# Designing a minibinder against a MarR family protein

An arginine stands out on one helix of the target, a MarR family protein, offering both a positive charge to pair with and a long hydrocarbon stem to lie against. The binder is a three-helix miniprotein of 76 residues. All structures here are computed, and every statement about binding rests on a prediction for the interface, not on a measurement.

Target sequence: MPDGLPGGHPAVKEKTPVSAGREHLFLREEELRAAQDLLFFGYRDFTAGADAMLAEIGLGRAHHRVLHFVGRRPGLTVGELLAILDITKQSLGRVLTPLVEGGYVEQATGRADRRQRLLSLTEAGRALERRLFERQRETVIRAYREAGPAAVDGFRRVMPVS

Starting binder: NSPELKKAYEAFIKATEKAMKALEEGSPDVFMYFEEAMEKGQILYEEMQKNGKTELAKAFLEALAKLFKAFVKANQ

Computed backbone of the complex, before any changes:
């Protein structure tokens, strides 16, 4: 619901304490449509380049996620990675095996706790992660530049004064 | 009332919350969480179409719009 009509300038204002914890936001249909269009365009363009690079070497998005988090935190334990990804140990094993066998990720046993497996990127893994990141970064910037102005203009035109 | 639809919805909301938190904190992880949210969003959208769920579609679009607005604001 609209919050009521503001005075229209900062010199005249009415302050009312806003209830904390209100999560539900009402969005206009045009805002929802613009968000849907962004999802549709952004998802396809966002993933296309990196997906093609990964597919050439038999990898996918799950492998990319592992490369990212391991690269950000050298020495990350398998347990910590499971918590970050919120997946099963079995699922991570299926992703991690080709990364290790392909020479992108290495595992080591923890020196203080031999039950821990520590993960880090090899030089090849760091190079691959950097290429994937830059490809997706370029795509995201382009997609938002093309869609963002149109979405903002659409919201401005259809946004009621309420 | 599809279990697949409910599971897809919960996965999308969770991924969106991670992305929003990372964005708010200025974490470089926001990129991966944003990608995960978009992936889960595509799955959810497909399940909603299969089940004709308009109320769930509205909630989905609201969450997506929040993520979009936050991402645009952070990049200005």
């Amino acid at each position: 619901m609209p919050d009521g009509l503001p005075g229209g300038h900062p010199a005249v204002k009415e302050k009312t304490p806003v209830s904390a914890g209100r999560e539900h936001l009402f969005l206009r249909e045009e805002e929802l449509r613009a968000a849907q269009d962004l999802l549709f365009f952004g998802y396809r363009d966002f993933t296309a380049g990196a997906d093609a690079m990964l597919a050439e070497i038999g990898l996918g998005r799950a492998h990319h996620r592992v490369l990212h988090f391991v690269g950000r935190r050298p020495g990350l334990t398998v347990g910590e990675l499971l918590a970050i990804l919120d997946i099963t140990k079995q699922s991570l094993g299926r992703v991690l095996t080709p990364l290790v066998e392909g020479g992108y990720v290495e595992q080591a046993t923890g020196r203080a706790d031999r039950r821990q497996r520590l993960l880090s990127l090899t030089e090849a893994g760091r190079a691959l992660e950097r290429r994937l990141f830059e490809r997706q970064r370029e795509t995201v910037i382009r997609a938002y530049r093309e869609a963002g102005p149109a979405a903002v203009d659409g919201f401005r035109r259809v946004m009621p004064v309420s | 009332n599809s279990p697949e639809l409910k599971k897809a919805y919960e996965a999308f909301i969770k991924a969106t919350e991670k992305a929003m938190k990372a964005l708010e904190e200025g974490s470089p992880d926001v990129f991966m969480y944003f990608e995960e949210a978009m992936e889960k969003g595509q799955i959810l959208y497909e399940e909603m179409q299969k089940n004709g769920k308009t109320e769930l579609a509205k909630a989905f679009l609201e969450a997506l719009a929040k993520l979009f607005k936050a991402f645009v604001k952070a990049n200005q």

At the start, the binder's second helix runs past that arginine, Arg65, and target Tyr43 and Phe69, while its third helix covers a leucine-rich stretch that includes target Leu32 and Leu39. Each variant is made from, and compared with, the working design, meaning the best one so far. Mutations are always in the binder.

## Salt bridges on helix 2 and packing on helix 3

Asp29Glu/Gln42Asn is predicted to impair binding. In the starting design, binder Asp29 hydrogen-bonds to target His68, rests on Phe69 and pairs with Arg72 and Arg73, while binder Gln42 lies against target Tyr43. The variant cannot be placed reliably on the target. Both mutations keep their functional group, so side-chain length may matter at one or both sites.

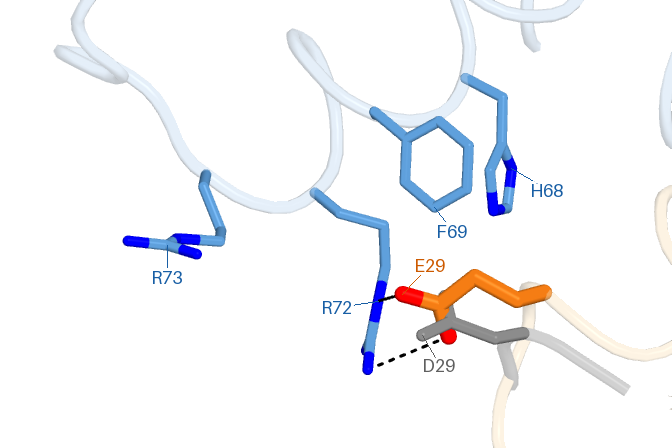
Asp29Glu near target His68, Phe69, Arg72 and Arg73, with the old side chain gray, the new one orange and target residues blue. Dashes in these pictures mark polar contacts in a single prediction; the text goes by what most predictions agree on, which may be fewer bonds.

For Glu39Trp/Phe68Glu, the prediction is impaired binding, with no dependable model of the complex. Tryptophan cannot replace the salt bridge from binder Glu39 to target Arg65, and glutamate puts a charge where binder Phe68 meets target Leu38 and Tyr144. Either could account for the result.

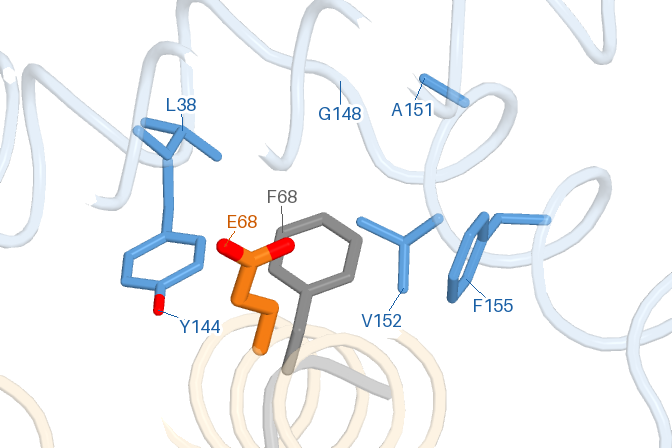
Phe68Glu among target Leu38, Tyr144, Val152 and Phe155.

Lys18Asn/Phe71Ala is also predicted to impair binding, and its placement is uncertain. Binder Lys18 only grazes target Ile84, whereas binder Phe71 sits against target Val140. Losing the aromatic ring seems the likelier cost, although the mutations are not tested apart.

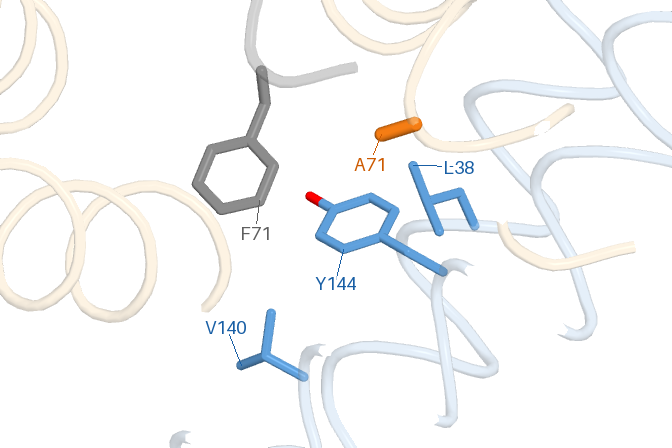
Phe71Ala laid onto the earlier design's pose, with target Leu38, Val140 and Tyr144.

With Asp29Tyr/Leu64Lys, predicted binding is impaired and no clear docking emerges. Tyrosine removes the negative charge facing target Arg72 and Arg73. Lysine brings a charged group to the spot where binder Leu64 touches target Leu39, a nonpolar partner that offers nothing in return for stripping away its water.

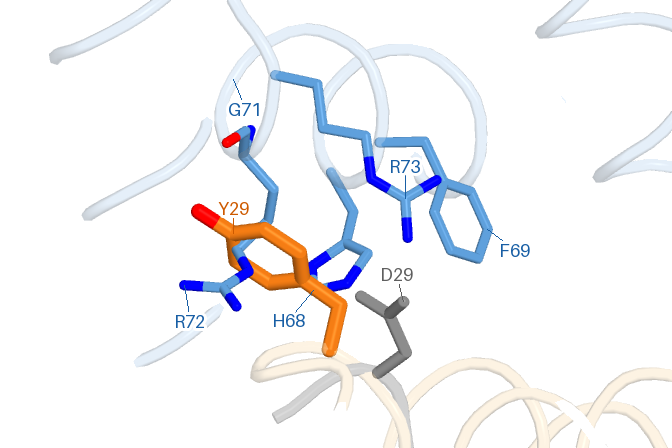
Asp29Tyr laid onto the earlier design's pose, beside target His68, Phe69, Gly71, Arg72 and Arg73.

Asp29Tyr/Lys69Arg is predicted to impair binding as well, again without a trustworthy complex. Arginine could in principle keep the salt bridge between binder Lys69 and target Glu31, so suspicion falls on the loss of binder Asp29. The starting sequence remains the working design.

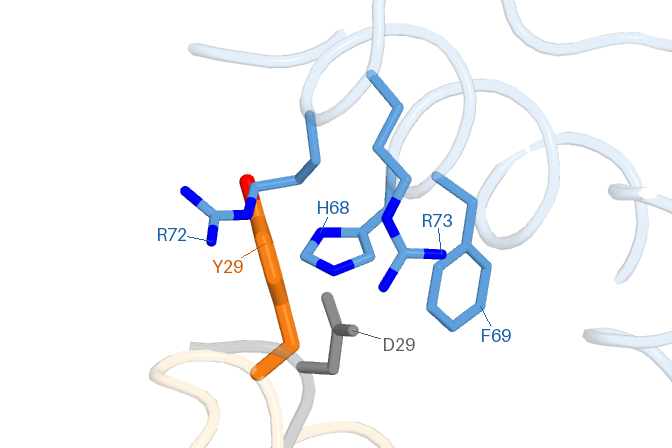
Asp29Tyr on the earlier design's pose, with target His68, Phe69, Arg72 and Arg73.

## The surface around target Arg65

Glu36Met/Leu56Asp is predicted to improve binding and becomes the working design. Binder Glu36 hardly reaches target Arg65, but methionine settles against Arg65, Phe69 and Leu85, a patch suited to a flexible nonpolar chain. Binder position 56 has no lasting target contact before or after, so methionine is the more plausible cause, though it is not isolated. The binder also shifts: its Lys14 now rests on target Asp86, its Tyr33 meets target Ile84, and its Lys18 hydrogen-bonds to the backbone of target Ala83.

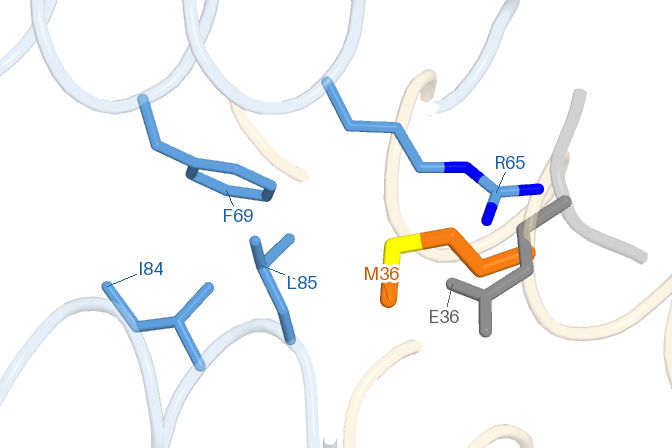
Glu36Met with target Arg65, Phe69, Ile84 and Leu85.

Lys18Arg/Glu35Ala is predicted to impair binding. Arginine keeps the lysine's hydrogen bonds to the backbone of target Ala83 and Ile84. Binder Glu35, however, now pairs with target Arg61 and Arg65 and makes a backbone hydrogen bond to Tyr43, and alanine trades these for contact with target Phe46. The lost charge pairing probably outweighs the packing that helix 3 gains on target Ala35 and Phe155 as the binder moves.

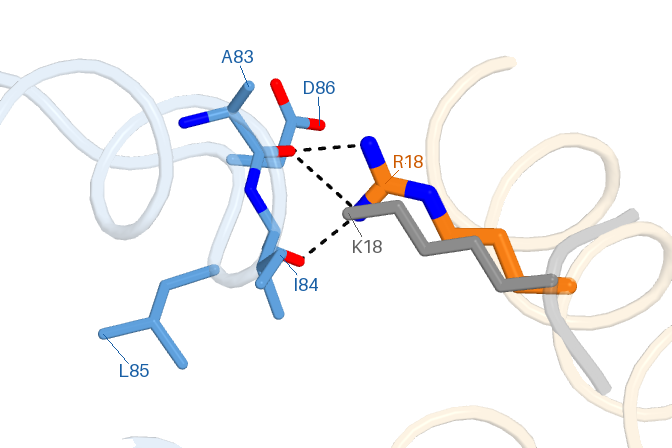
Lys18Arg near target Ala83, Ile84, Leu85 and Asp86, with the old binder laid onto the new pose.

Glu10Lys/Phe31Met leaves predicted binding about the same and is not carried forward. Neither residue at binder position 10 engages the target consistently. Methionine keeps the contacts of binder Phe31 with target Phe46 and Gln136 and adds Phe133, while a shift takes binder Leu61 off target Leu32. The gain and loss may cancel.

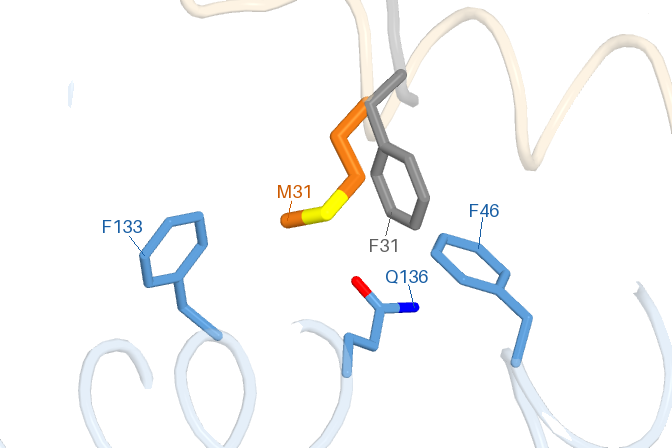
Phe31Met beside target Phe46, Phe133 and Gln136.

The pair Tyr33Asn/Glu35Asp is predicted to impair binding. Binder Tyr33 covers target Phe69 and Ile84, whereas asparagine merely brushes Phe69. In the shifted complex, aspartate hydrogen-bonds to target Tyr43 and pairs with Arg65, but no longer with Arg61. Both replacements may simply be too short.

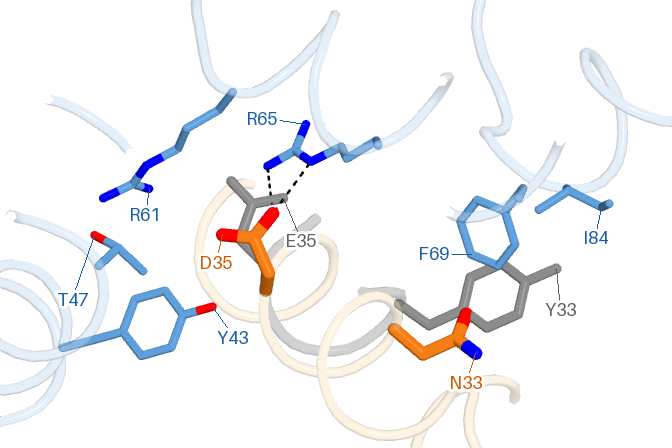
Glu35Asp and Tyr33Asn with target Tyr43, Arg61, Arg65, Phe69 and Ile84.

Glu35Ala/Gln42Asn is predicted to impair binding severely, and no reliable arrangement is found. Alanine again removes the acid facing target Arg61 and Arg65, while asparagine shortens binder Gln42, which by now lies on target Phe40. The drop is larger than with Lys18Arg/Glu35Ala, suggesting that the accompanying mutation matters too.

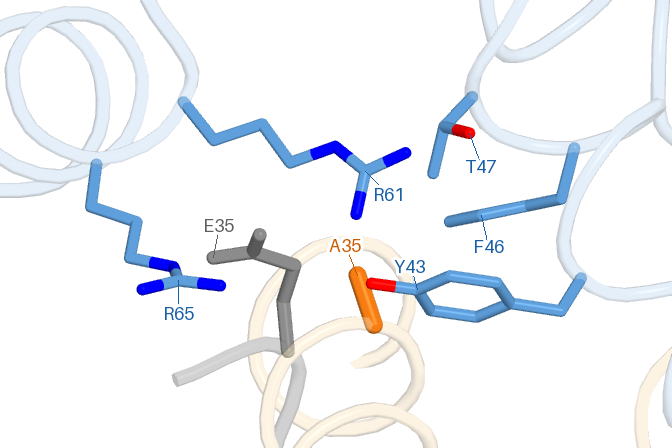
Glu35Ala with target Tyr43, Phe46, Arg61 and Arg65.

## Target Tyr144 and the C-terminal helices

Phe34Asp/Ala59Lys is predicted to improve binding greatly, and both mutations enter the working design. Binder Phe34, which touches target Tyr144 at the start, has no stable partner by this stage. Aspartate hydrogen-bonds to target Tyr43 and Tyr144 and fits against them and Val140; a carboxylate is a good acceptor for tyrosine hydroxyls. Binder Lys59 reaches target Val158, where alanine makes no regular contact.

The binder also repositions, bringing its Leu5 onto target Met159 and its Tyr9 into hydrogen bonds with the backbone of target Phe155 and Arg156. The gain may come from either mutation and from this added involvement of helix 1.

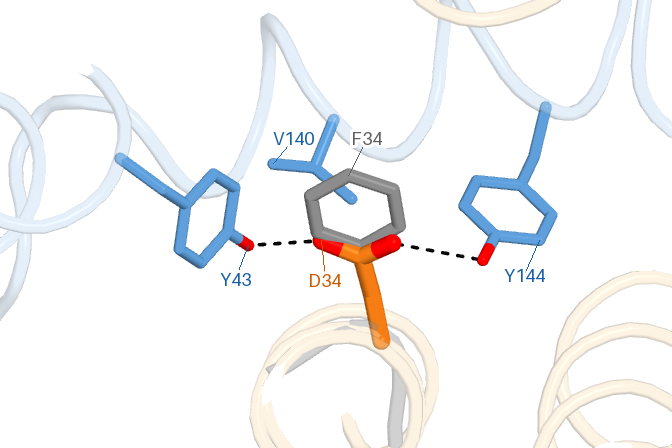
Phe34Asp with target Tyr43, Val140 and Tyr144, the old binder laid onto the new pose.

For Glu17Arg/Phe71Tyr, the prediction is impaired binding. Reversing the charge of binder Glu17 ends its salt bridge with target Arg156, and binder Tyr71 keeps target Ala143 but loses Val140. As the binder moves, helix 2 gains contacts with target Tyr43 and Phe69, but binder Leu5 leaves target Met159 and binder Tyr9 loses its hydrogen bonds to the target backbone. The exchange appears to be a poor one.

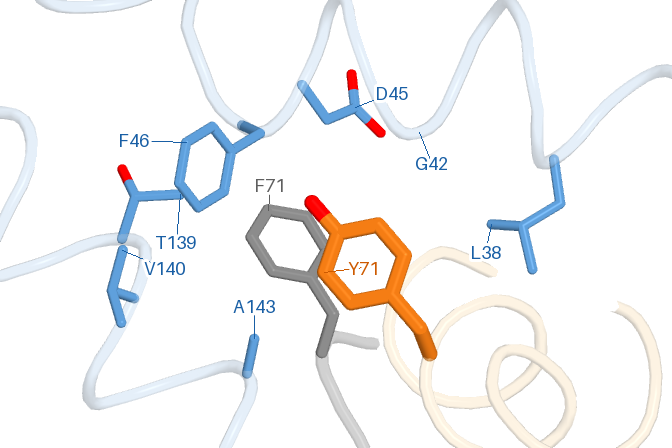
Phe71Tyr among target Leu38, Phe46, Thr139, Val140 and Ala143.

Asn1Asp/Ala63Tyr is predicted to impair binding sharply. Binder Asn1 has only a glancing contact with target Met159, but binder Ala63 fits against target Gly154 and Phe155. The variant docks differently, with neither new residue holding on to the target. Alanine opposite glycine lets helices approach closely, and a tyrosine ring probably cannot fit there.

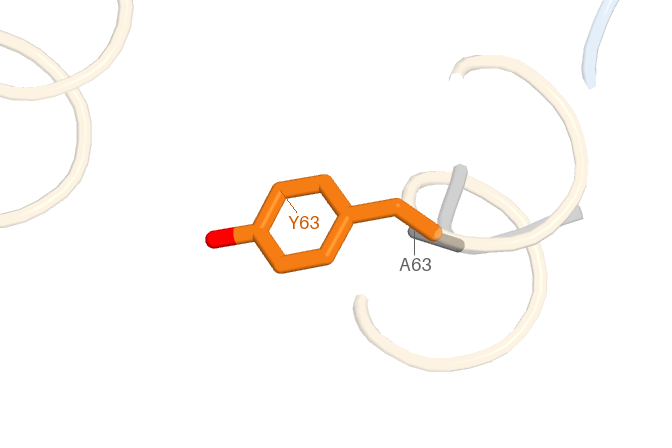
Ala63Tyr with the old binder laid onto the new pose and no target residue close enough to draw.

## The helix carrying target Leu32 and Leu39

Glu39Asp/Leu61Ile is predicted to improve binding and is carried forward. The shorter acid retains the salt bridge to target Arg65. Binder Leu61 contacts target Ala35 and Gln36, whereas isoleucine meets Leu32, Gln36 and Leu39, and binder Tyr9 also gains contact with target Val158. Branching nearer the backbone may suit the space between the target leucines, though the aspartate could contribute too.

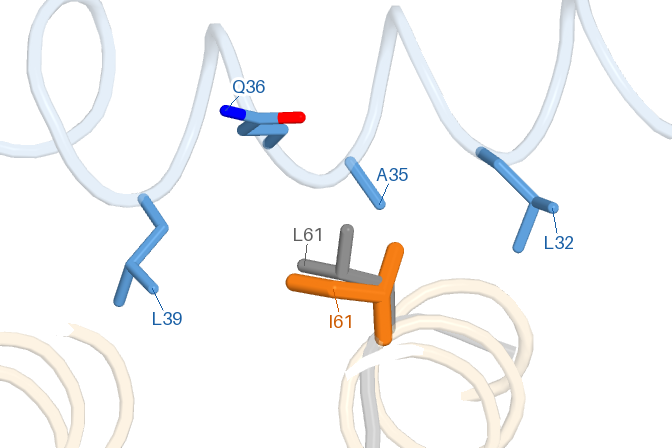
Leu61Ile with target Leu32, Ala35, Gln36 and Leu39.

## The patches at target Val140 and Phe155

Phe31Met/Val72Leu is predicted to impair binding. Binder Phe31 now lies on target Gln136, Arg137 and Val140; methionine keeps all of these and adds Phe133. Binder position 72 has no persistent target contact in either form. The contacts do not explain this result.

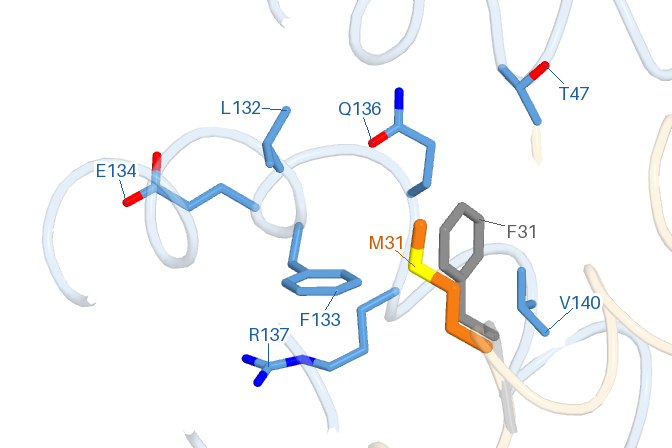
Phe31Met with target Phe133, Gln136, Arg137 and Val140.

With Phe31Met/Ala63Tyr, predicted binding is heavily impaired. Methionine touches only target Phe133, and tyrosine gives up the alanine's seat on target Gly154 and Phe155. In the displaced complex, binder Glu35 gains a hydrogen bond to target Tyr43, but binder Tyr9 loses target Phe155, Arg156 and Val158. This again fits crowding at binder position 63.

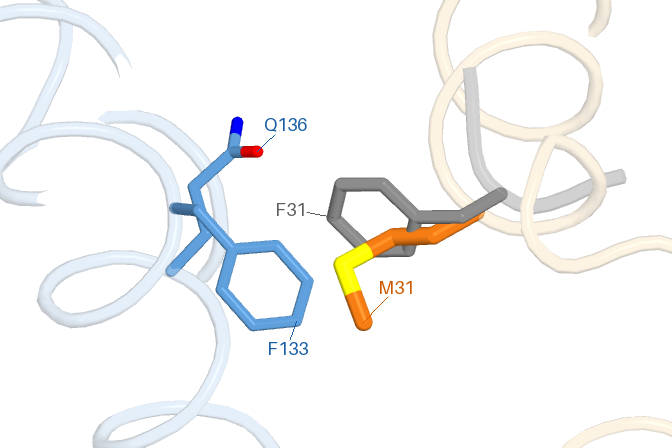
Phe31Met near target Phe133 and Gln136, with the old binder laid onto the new pose.

Asp34Phe/Ala63Tyr is likewise predicted to impair binding greatly. Restoring phenylalanine removes the hydrogen bonds to target Tyr43 and Tyr144, and neither new ring finds a steady partner. The binder shifts, and its Tyr9 loses the same contacts as before. Every variant with Ala63Tyr shows a large drop, so the separate cost of losing binder Asp34 cannot be judged.

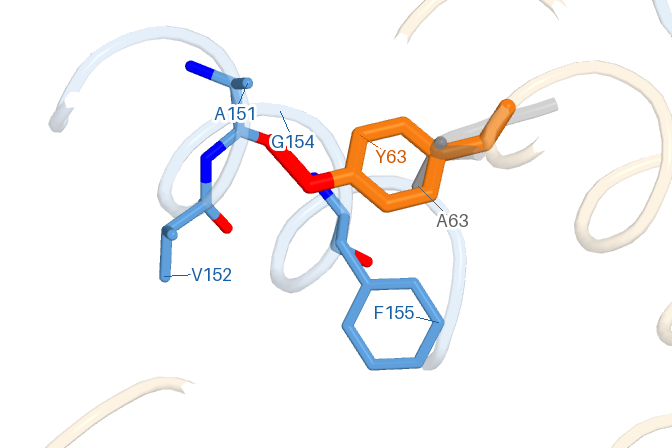
Ala63Tyr beside target Ala151, Val152, Gly154 and Phe155.

Phe31Met/Lys69Glu is predicted to impair binding by a wide margin. Methionine contacts target Phe133 and Arg137 but loses Gln136 and Val140, and binder position 69 has no regular partner with either charge. Binder Tyr9 and Phe71 come off target Val158 and Tyr43, respectively, while binder Glu62 gains target Leu27. These changes do not readily explain so large a drop.

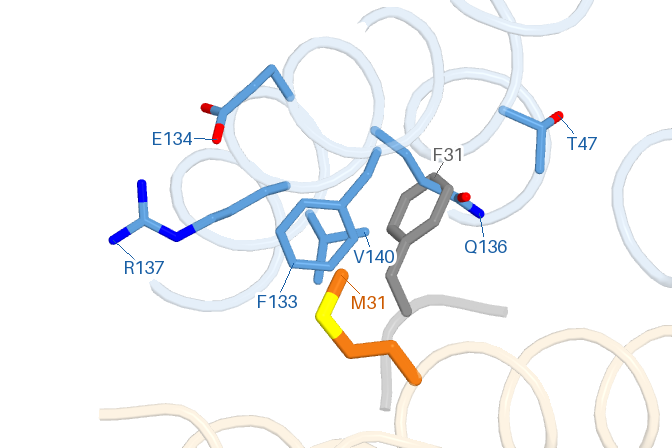
Phe31Met among target Phe133, Glu134, Gln136, Arg137 and Val140.

Thr16Ala/Phe31Met is predicted to impair binding. Alanine keeps the threonine's contact with target Phe155, and methionine holds target Gln136 and Arg137 but not Val140. Elsewhere, binder Tyr9 leaves target Val158, binder Ile61 leaves target Gln36, and binder Lys18 loses its hydrogen bond to the backbone of target Ile84. These scattered losses may add up.

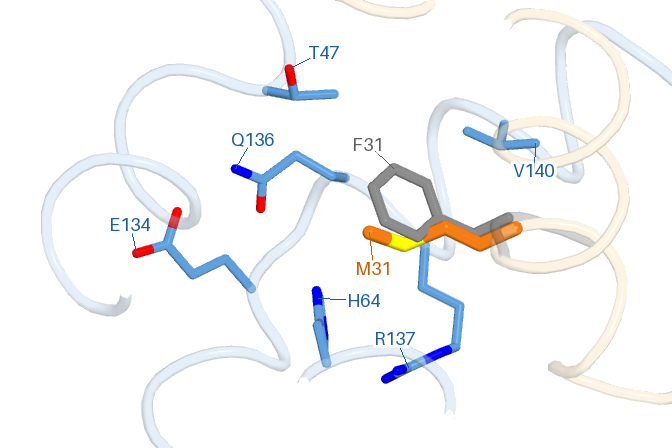
Phe31Met with target Thr47, His64, Gln136, Arg137 and Val140.

## The whole interface

The best design overall carries Phe34Asp/Glu36Met/Glu39Asp/Leu56Asp/Ala59Lys/Leu61Ile, which together are predicted to improve binding greatly over the start.

Final binder: NSPELKKAYEAFIKATEKAMKALEEGSPDVFMYDEMAMDKGQILYEEMQKNGKTEDAKKFIEALAKLFKAFVKANQ

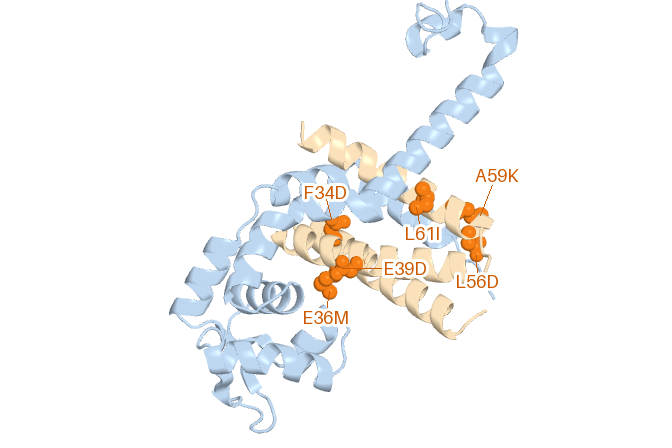
The whole final complex, with the target pale blue, the binder pale orange and side chains that differ from the start as orange spheres.

On binder helix 2, the predictions favor well-placed acids: Asp29 at target His68 and Arg72, Asp34 at target Tyr43 and Tyr144, Glu35 with the length to reach both target Arg61 and Arg65, and an acid at position 39 for target Arg65. Between them they favor packing side chains, with binder Met36 against target Arg65 and Leu85, and binder Tyr33 over target Phe69 and Ile84. Phenylalanine is the safer choice at binder position 31. Methionine, never tested alone, is tolerated in an earlier docking arrangement but accompanies a predicted loss in every later variant that carries it.

On helix 3, they favor nonpolar residues: binder Ile61, Leu64 and Phe68 around target Leu39, binder Phe71 on target Val140, and a small alanine at binder position 63 facing target Gly154. At the target's C-terminal end, the preferred models place binder Lys59 on target Val158, binder Tyr9 on the target backbone and binder Glu17 opposite target Arg156.

The predictions argue against bulk at binder position 63, removing the acids that face target arginines, and putting charges at binder positions 64 and 68. Because every variant pairs two mutations, each of these preferences is an inference, firmest where the same pattern recurs with different partners.